User: The target is a DUF7053 domain-containing protein from Penicillium: MQRQSELSSLTFLHDSVSEETIIARLQDHRSMIEQNPLVIHYERCPAPADASDESVHVWFTLTDRIDYVPGLLQGKIHYQASFHDTPRGLRTHIHAPLGVEIWNEWTVCSNRTGSEVEPELKDKPEGVYLREKVELRCPFGMAFFVRRNIEKSHSTLVERLSESVAGAAMEGHSSHGGASICHDRAAPPA

The starting design is a 66-residue minibinder: SKADEAMEYSKRELNKIYDEGDRIIREAAELDPEDARELRRRAAIRFKKEIEEIFIAFMEIALSEN

Predicted complex (target, then binder):
Amino acid sequence: MQRQSELSSLTFLHDSVSEETIIARLQDHRSMIEQNPLVIHYERCPAPADASDESVHVWFTLTDRIDYVPGLLQGKIHYQASFHDTPRGLRTHIHAPLGVEIWNEWTVCSNRTGSEVEPELKDKPEGVYLREKVELRCPFGMAFFVRRNIEKSHSTLVERLSESVAGAAMEGHSSHGGASICHDRAAPPA
Amino acid sequence: SKADEAMEYSKRELNKIYDEGDRIIREAAELDPEDARELRRRAAIRFKKEIEEIFIAFMEIALSEN
């Protein structure tokens, strides 16, 4: 079993919300979970006994409803995830069935005047960006299935975060925000 | 390589299942509710077995190089 792929994206955010508000929204763990329409249940849980250095992070157990064949074949996937706040965002680690592990990192980046510009942003329009990095570890063959589902849900997560943040700004100053945690897995049979 | 072959086999076979599933959903929309439920039920059973067979075949192809 090996770490098989990395997905990376960088998305321009609207100017209606500050960097600090976006970071706070990413760090609202329950709101982040609730933005994912596949999640039908979640609850806080203790760190697993083998969590090691992640034992100090915030842990949830989650249940997703997955359409294996849309409209015809559905199932439920139960998994655990750890949430770790970073200085400019959030890192998550998903422990899914069949030995599938997914690491997500969300980072708020800027190339506005007065900020040190990361190399990734040098040739892009001035503004605030959301960087997403996903690393996947799974058994042979599952990577293409999982990657395909991650890519399909990737843009949805950023779109929902932007919409939730814009909606909160219009309704007043709320710390509620939303972005989908990637729960898509390419899974072979069952 | 055998790993690439196994990946392409699985993509191809899963896409066939998704396309056939779409066809079945459209067919079911033209049926009485009871008949539609039975058609979807039989399709789900069939597709579950087909997905399991694809996974087994994938593993056989991928492991044949090791």

What is the binding site like?

Advisor: It has two largely hydrophobic patches. One comprises target Tyr68, Val69, Pro70, Gly71, Leu72 and Leu73. The other runs from target Pro139 through a loop at Phe140 and Gly141 into a helix bearing Met142, Ala143, Phe144, Phe145 and Arg148. The target's Met1 and Arg3 complete the site. All structures and binding effects here are computed, and only experiments could confirm them.

User: Each round compares a mutation with the parent, the best design so far. What does A44L do in the binder's second helix?

Advisor: A44L is predicted to impair binding, so the starting design remains the parent. Neither version can be placed reliably on the target, which leaves no contacts to explain the loss.

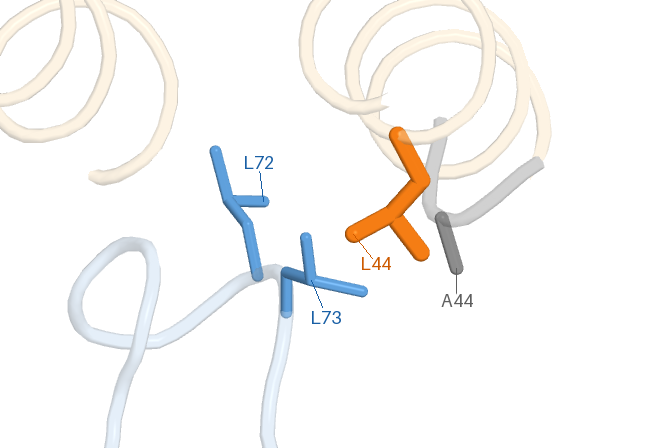
A44L near target Leu72 and Leu73, with the old side chain gray, the new one orange and target residues blue. In every panel, a dashed line is a polar contact in that particular model; the discussion ignores those that don't recur across predictions.

User: What about M7E, in the first helix?

Advisor: M7E is predicted to bind more tightly and becomes the parent. With methionine, the binder's placement is uncertain, whereas Glu7 forms salt bridges with target Arg3 and Arg147. A negative charge shared by two arginines plausibly helps fix the binder's orientation.

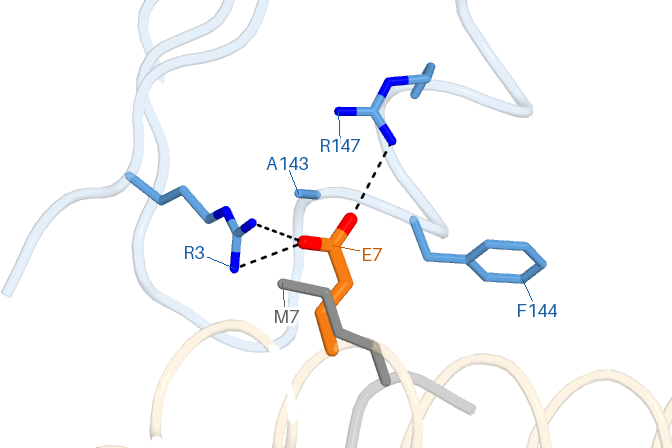
M7E with target Arg3, Ala143, Phe144 and Arg147.

User: How does A44V fare on that parent?

Advisor: A44V brings a predicted loss. Ala44 grazes target Leu72 and Leu73. Valine rests against Leu72, but the binder's neighboring Ala43 loses its own contact with that leucine. The extra bulk may merely trade one contact for another, and valine is less suited to a helix.

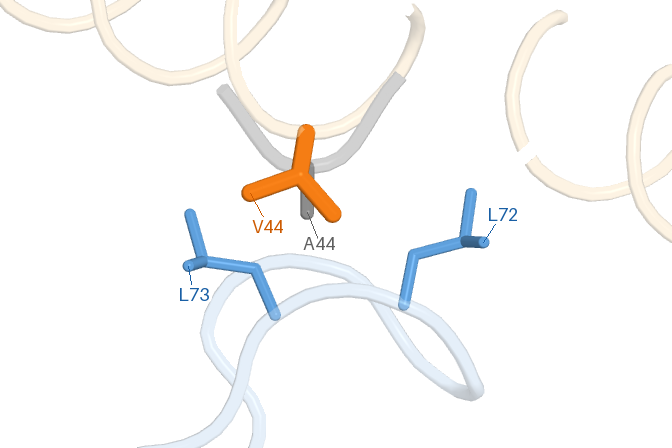
A44V beside target Leu72 and Leu73.

User: And I17Y, in the first helix?

Advisor: The calculation disfavors I17Y. Ile17 lies against target Val69, a natural pairing of aliphatic side chains, while the tyrosine variant has no dependable bound arrangement. The larger, partly polar ring may fit this spot poorly.

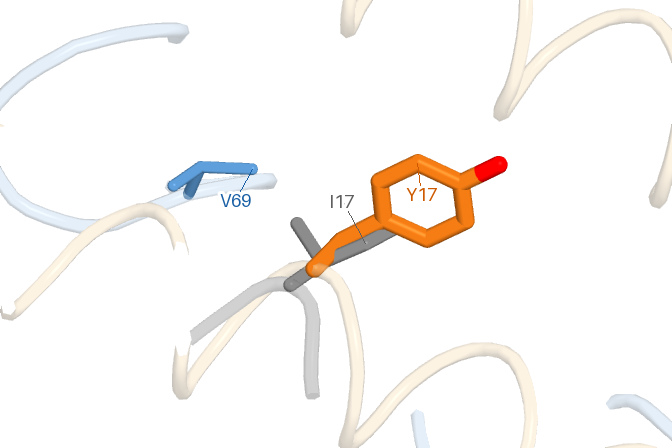
I17Y next to target Val69.

User: What happens with E7L?

Advisor: E7L is predicted to bind far more weakly, so Glu7 stays. Leucine cannot form the salt bridges to target Arg3 and Arg147, and the binder's placement becomes uncertain again. Methionine and leucine both behave this way, suggesting that hydrophobic bulk cannot stand in for the carboxylate.

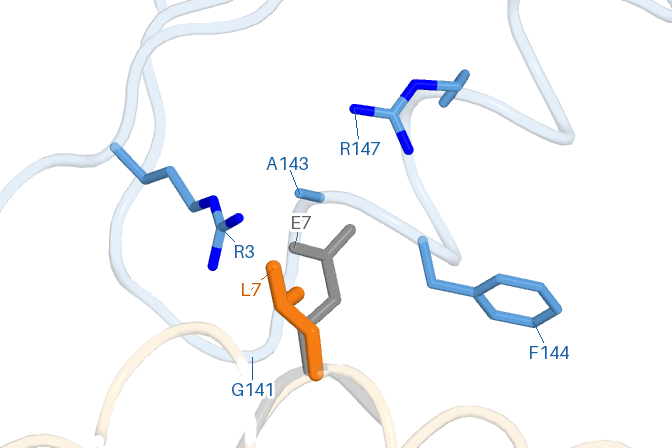
E7L laid onto the parent's pose, with target Arg3, Gly141, Ala143, Phe144 and Arg147.

User: What does L14V do in the first helix?

Advisor: L14V leaves predicted binding about the same and is not carried forward. Both side chains meet target Phe144. Elsewhere, binder Tyr18 gains a hydrogen bond to the backbone of target Tyr68 and a contact with Val69, and binder Leu63 reaches target Met1. These additions bring no clear net advantage.

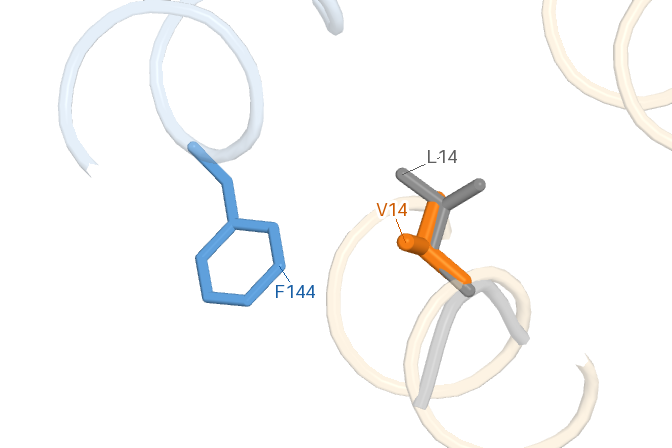
L14V beside target Phe144.

User: How about I17D?

Advisor: I17D is expected to reduce affinity sharply. The parent's Ile17 covers target Val69, but with aspartate the model finds no convincing complex. Burying a charge against valine would be costly. Together with the tyrosine result, this points to a preference for an aliphatic residue here.

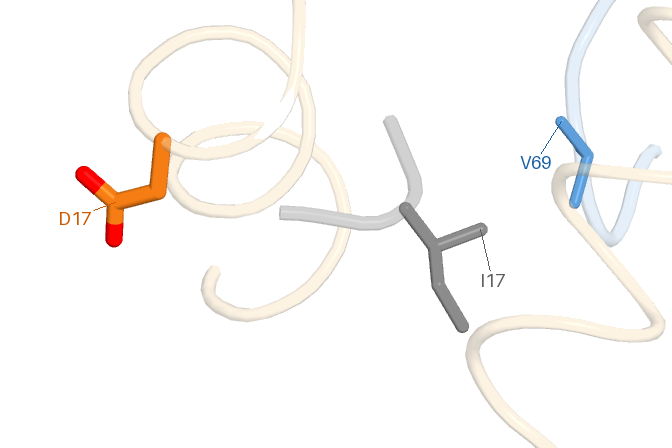
I17D laid onto the parent's pose, near target Val69.

User: What comes of S10T, also in the first helix?

Advisor: S10T is about neutral in the calculation, and serine is retained. Either residue only brushes target Gly141. Binder Leu14 picks up target Phe145 and binder Tyr18 hydrogen bonds to target Arg148, yet the added methyl group seems merely tolerated.

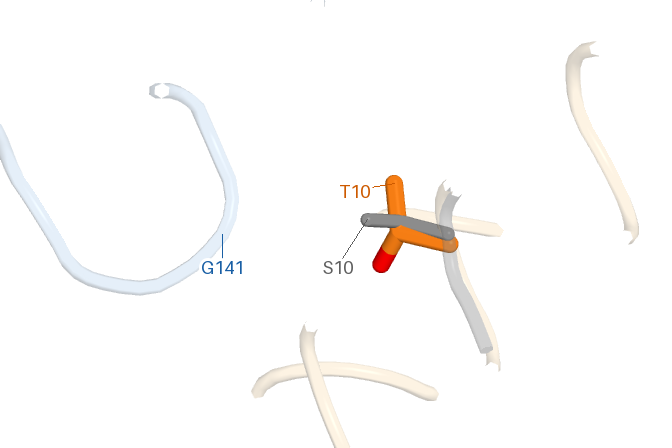
S10T near target Gly141.

User: And I51A, in the second helix?

Advisor: I51A is predicted to impair binding. Ile51 makes only light contact with target Tyr68, Val69 and Leu73, yet the alanine variant cannot be positioned with confidence. Those contacts hardly explain the result, though isoleucine might also support the packing between the binder's helices.

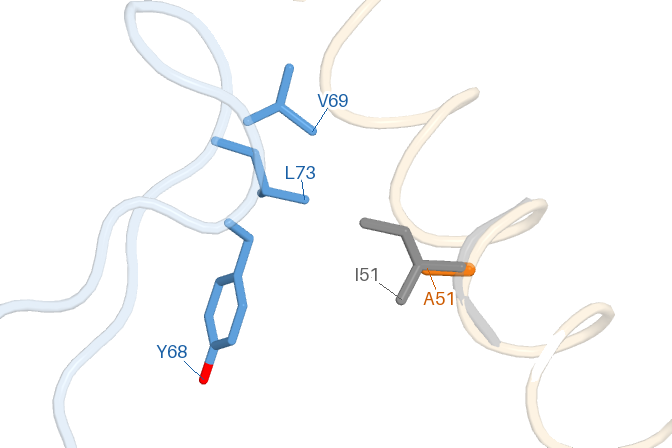
I51A with target Tyr68, Val69 and Leu73.

User: What is the outcome for K11W, in the first helix?

Advisor: K11W gives a predicted loss. Lys11 lies along target Phe144. Tryptophan keeps that contact and adds target Arg148, while binder Tyr18 gains target Val69. The contacts do not account for the loss, a reminder that touching more of the target need not help.

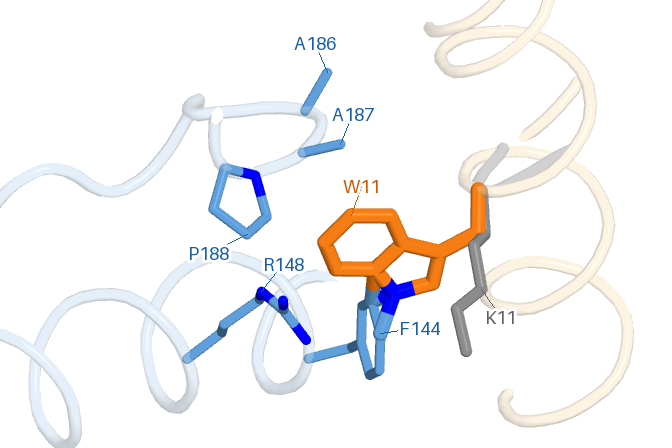
K11W, with the parent laid onto the variant's pose, near target Phe144, Arg148, Ala186, Ala187 and Pro188.

User: What about A3E, near the start of that helix?

Advisor: A3E is predicted to improve binding, making A3E/M7E the parent. Glu3 keeps alanine's contact with target Phe140, although the hydrogen bond from its backbone to target Arg3 is absent in this model. Binder Ser10 now settles against target Gly141. Extra negative charge near Arg3 may help, but Glu3 shows no salt bridge.

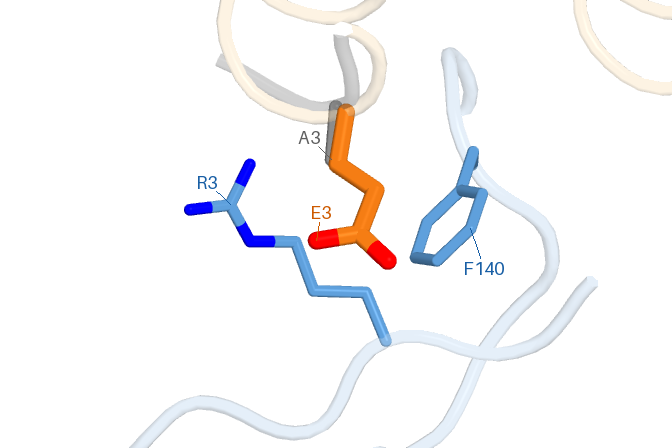
A3E beside target Arg3 and Phe140.

User: How does I24V, farther along the helix, compare?

Advisor: I24V makes little difference to predicted affinity, so the parent stands. Both residues contact target Leu72, though binder Ala43 loses its contact with that leucine. A somewhat smaller hydrophobic side chain appears sufficient at position 24.

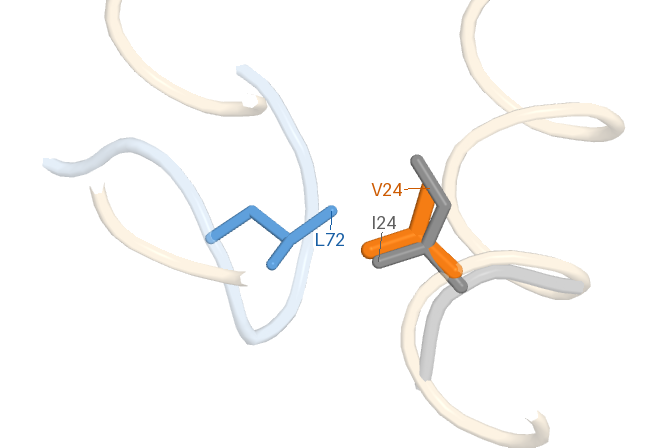
I24V next to target Leu72.

User: What does Y18F do in the middle of the first helix?

Advisor: Y18F is predicted to bind more weakly. Tyr18 sits against target Pro70 and Arg148, while phenylalanine keeps Arg148 and exchanges Pro70 for Phe144. Binder Leu14 and Ile51 gain target Phe145, but binder Ser10 and Asn15 lose their contacts with target Gly141 and Phe144, respectively. The hydroxyl may help orient the ring, and with it the helix.

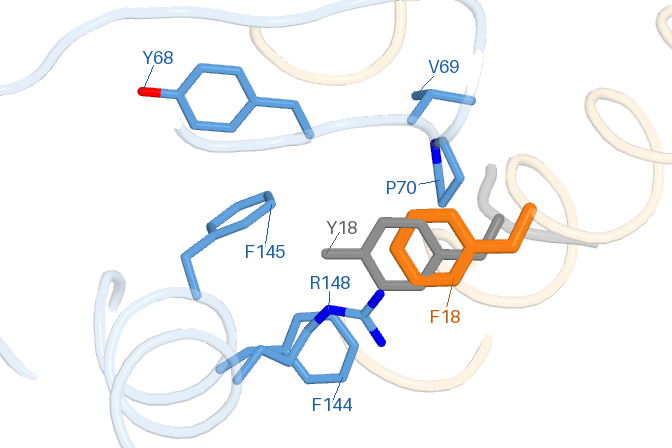
Y18F among target Tyr68, Val69, Pro70, Phe144, Phe145 and Arg148.

User: And F58Y, in the second helix?

Advisor: F58Y is disfavored by the calculation. Phe58 covers target Pro139, Phe140 and Gly141. Tyrosine adds a hydrogen bond to the Gly141 backbone but gives up Pro139, and binder Ser10 and Asn15 again lose target Gly141 and Phe144. The longer side chain may nudge the first helix out of position.

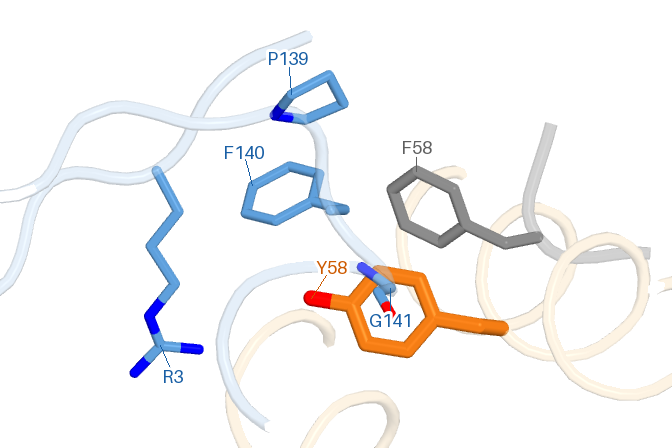
F58Y with target Arg3, Pro139, Phe140 and Gly141.

User: What about F58A at the same position?

Advisor: F58A yields a large predicted gain, and A3E/M7E/F58A becomes the parent. Alanine gives up the ring's packing and only skims target Phe140 and Gly141, and binder Ala43 loses target Leu72. However, binder Glu7 now nestles against target Gly141 and hydrogen bonds to the backbone of Met142 and Ala143.

Those two residues begin a target helix, where exposed backbone NH groups typically welcome a carboxylate. A reasonable inference is that either aromatic ring at position 58 keeps Glu7 from seating there, while alanine leaves room.

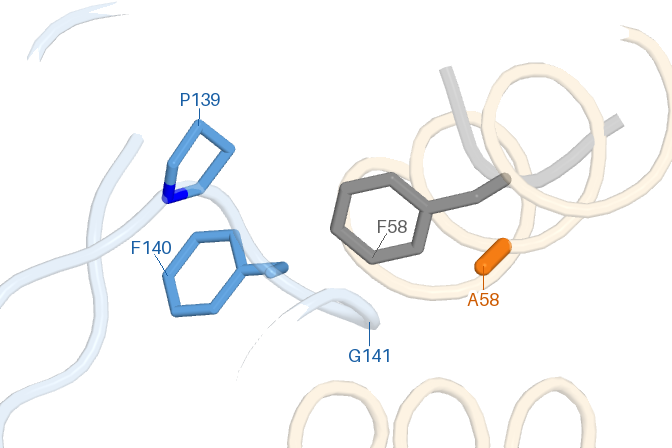
F58A beside target Pro139, Phe140 and Gly141.

User: How does I25Y, in the first helix, fare on this parent?

Advisor: Predicted binding is essentially unchanged by I25Y, and isoleucine stays. Ile25 contacts target Gly71 and Leu72, whereas tyrosine keeps only Gly71. Binder Ile17 also loses target Val69, and binder Tyr18 loses target Pro70. Why these losses cost so little is unclear.

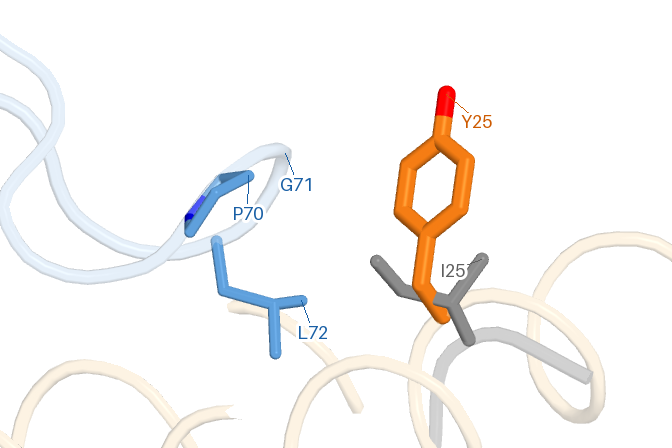
I25Y near target Pro70, Gly71 and Leu72.

User: What does A44V do in this background?

Advisor: In this round A44V is predicted to bind about as tightly as the parent, and it is not kept. Ala44 contacts target Leu73, valine contacts Leu72 instead, and binder Glu7 gains a hydrogen bond to the backbone of target Phe144. The same mutation is disfavored on the M7E parent, so its effect seems to depend on how the rest of the binder sits.

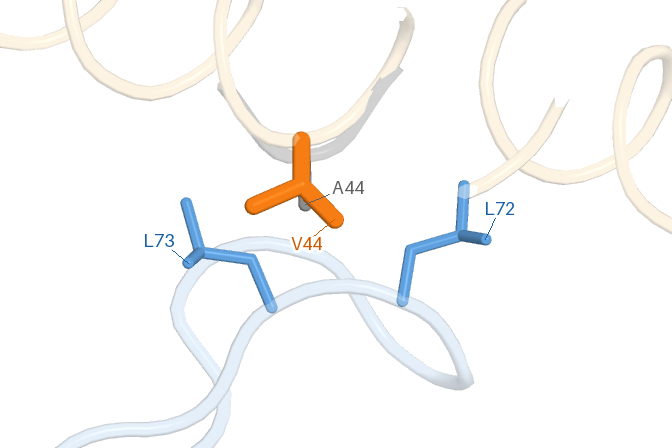
A44V with target Leu72 and Leu73.

User: Which design comes out best overall?

Advisor: A3E/M7E/F58A is predicted to bind far more tightly than the starting design, and its interface is modelled with confidence. Its sequence is: SKEDEAEEYSKRELNKIYDEGDRIIREAAELDPEDARELRRRAAIRFKKEIEEIFIAAMEIALSEN

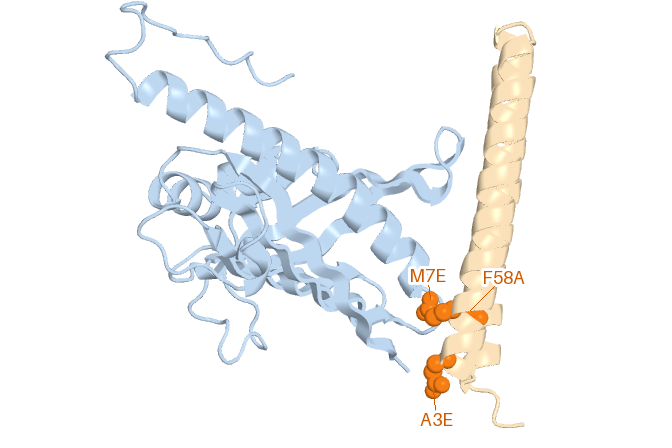
The whole final complex, with the target pale blue, the binder pale orange and the A3E/M7E/F58A side chains as orange spheres.

User: What does this target want from a binder?

Advisor: The predictions favor an acidic start to the first helix. Binder Glu7 is central, engaging the target backbone from Gly141 to Ala143, while binder Asp4 forms a salt bridge with target Arg3 and binder Glu3 lies against target Phe140. They also favor a small side chain at position 58, with binder Phe55, Met59 and Ala62 supplying hydrophobic contact around that target loop.

At the other patch, the calculation prefers aliphatic Ile17 against target Val69, Tyr18 spanning target Pro70 and Arg148, and isoleucine over alanine at binder position 51. Binder Ile24, Ile25 and Phe47 surround target Leu72. Positions 10, 14 and 24 tolerate the conservative changes tried, and position 25 accepts tyrosine.

The predictions argue most strongly against leucine at position 7, aspartate at 17 and an aromatic ring at 58. They also disfavor tyrosine at 17, tryptophan at 11 and removing the hydroxyl at 18, and they show no benefit from enlarging Ala44.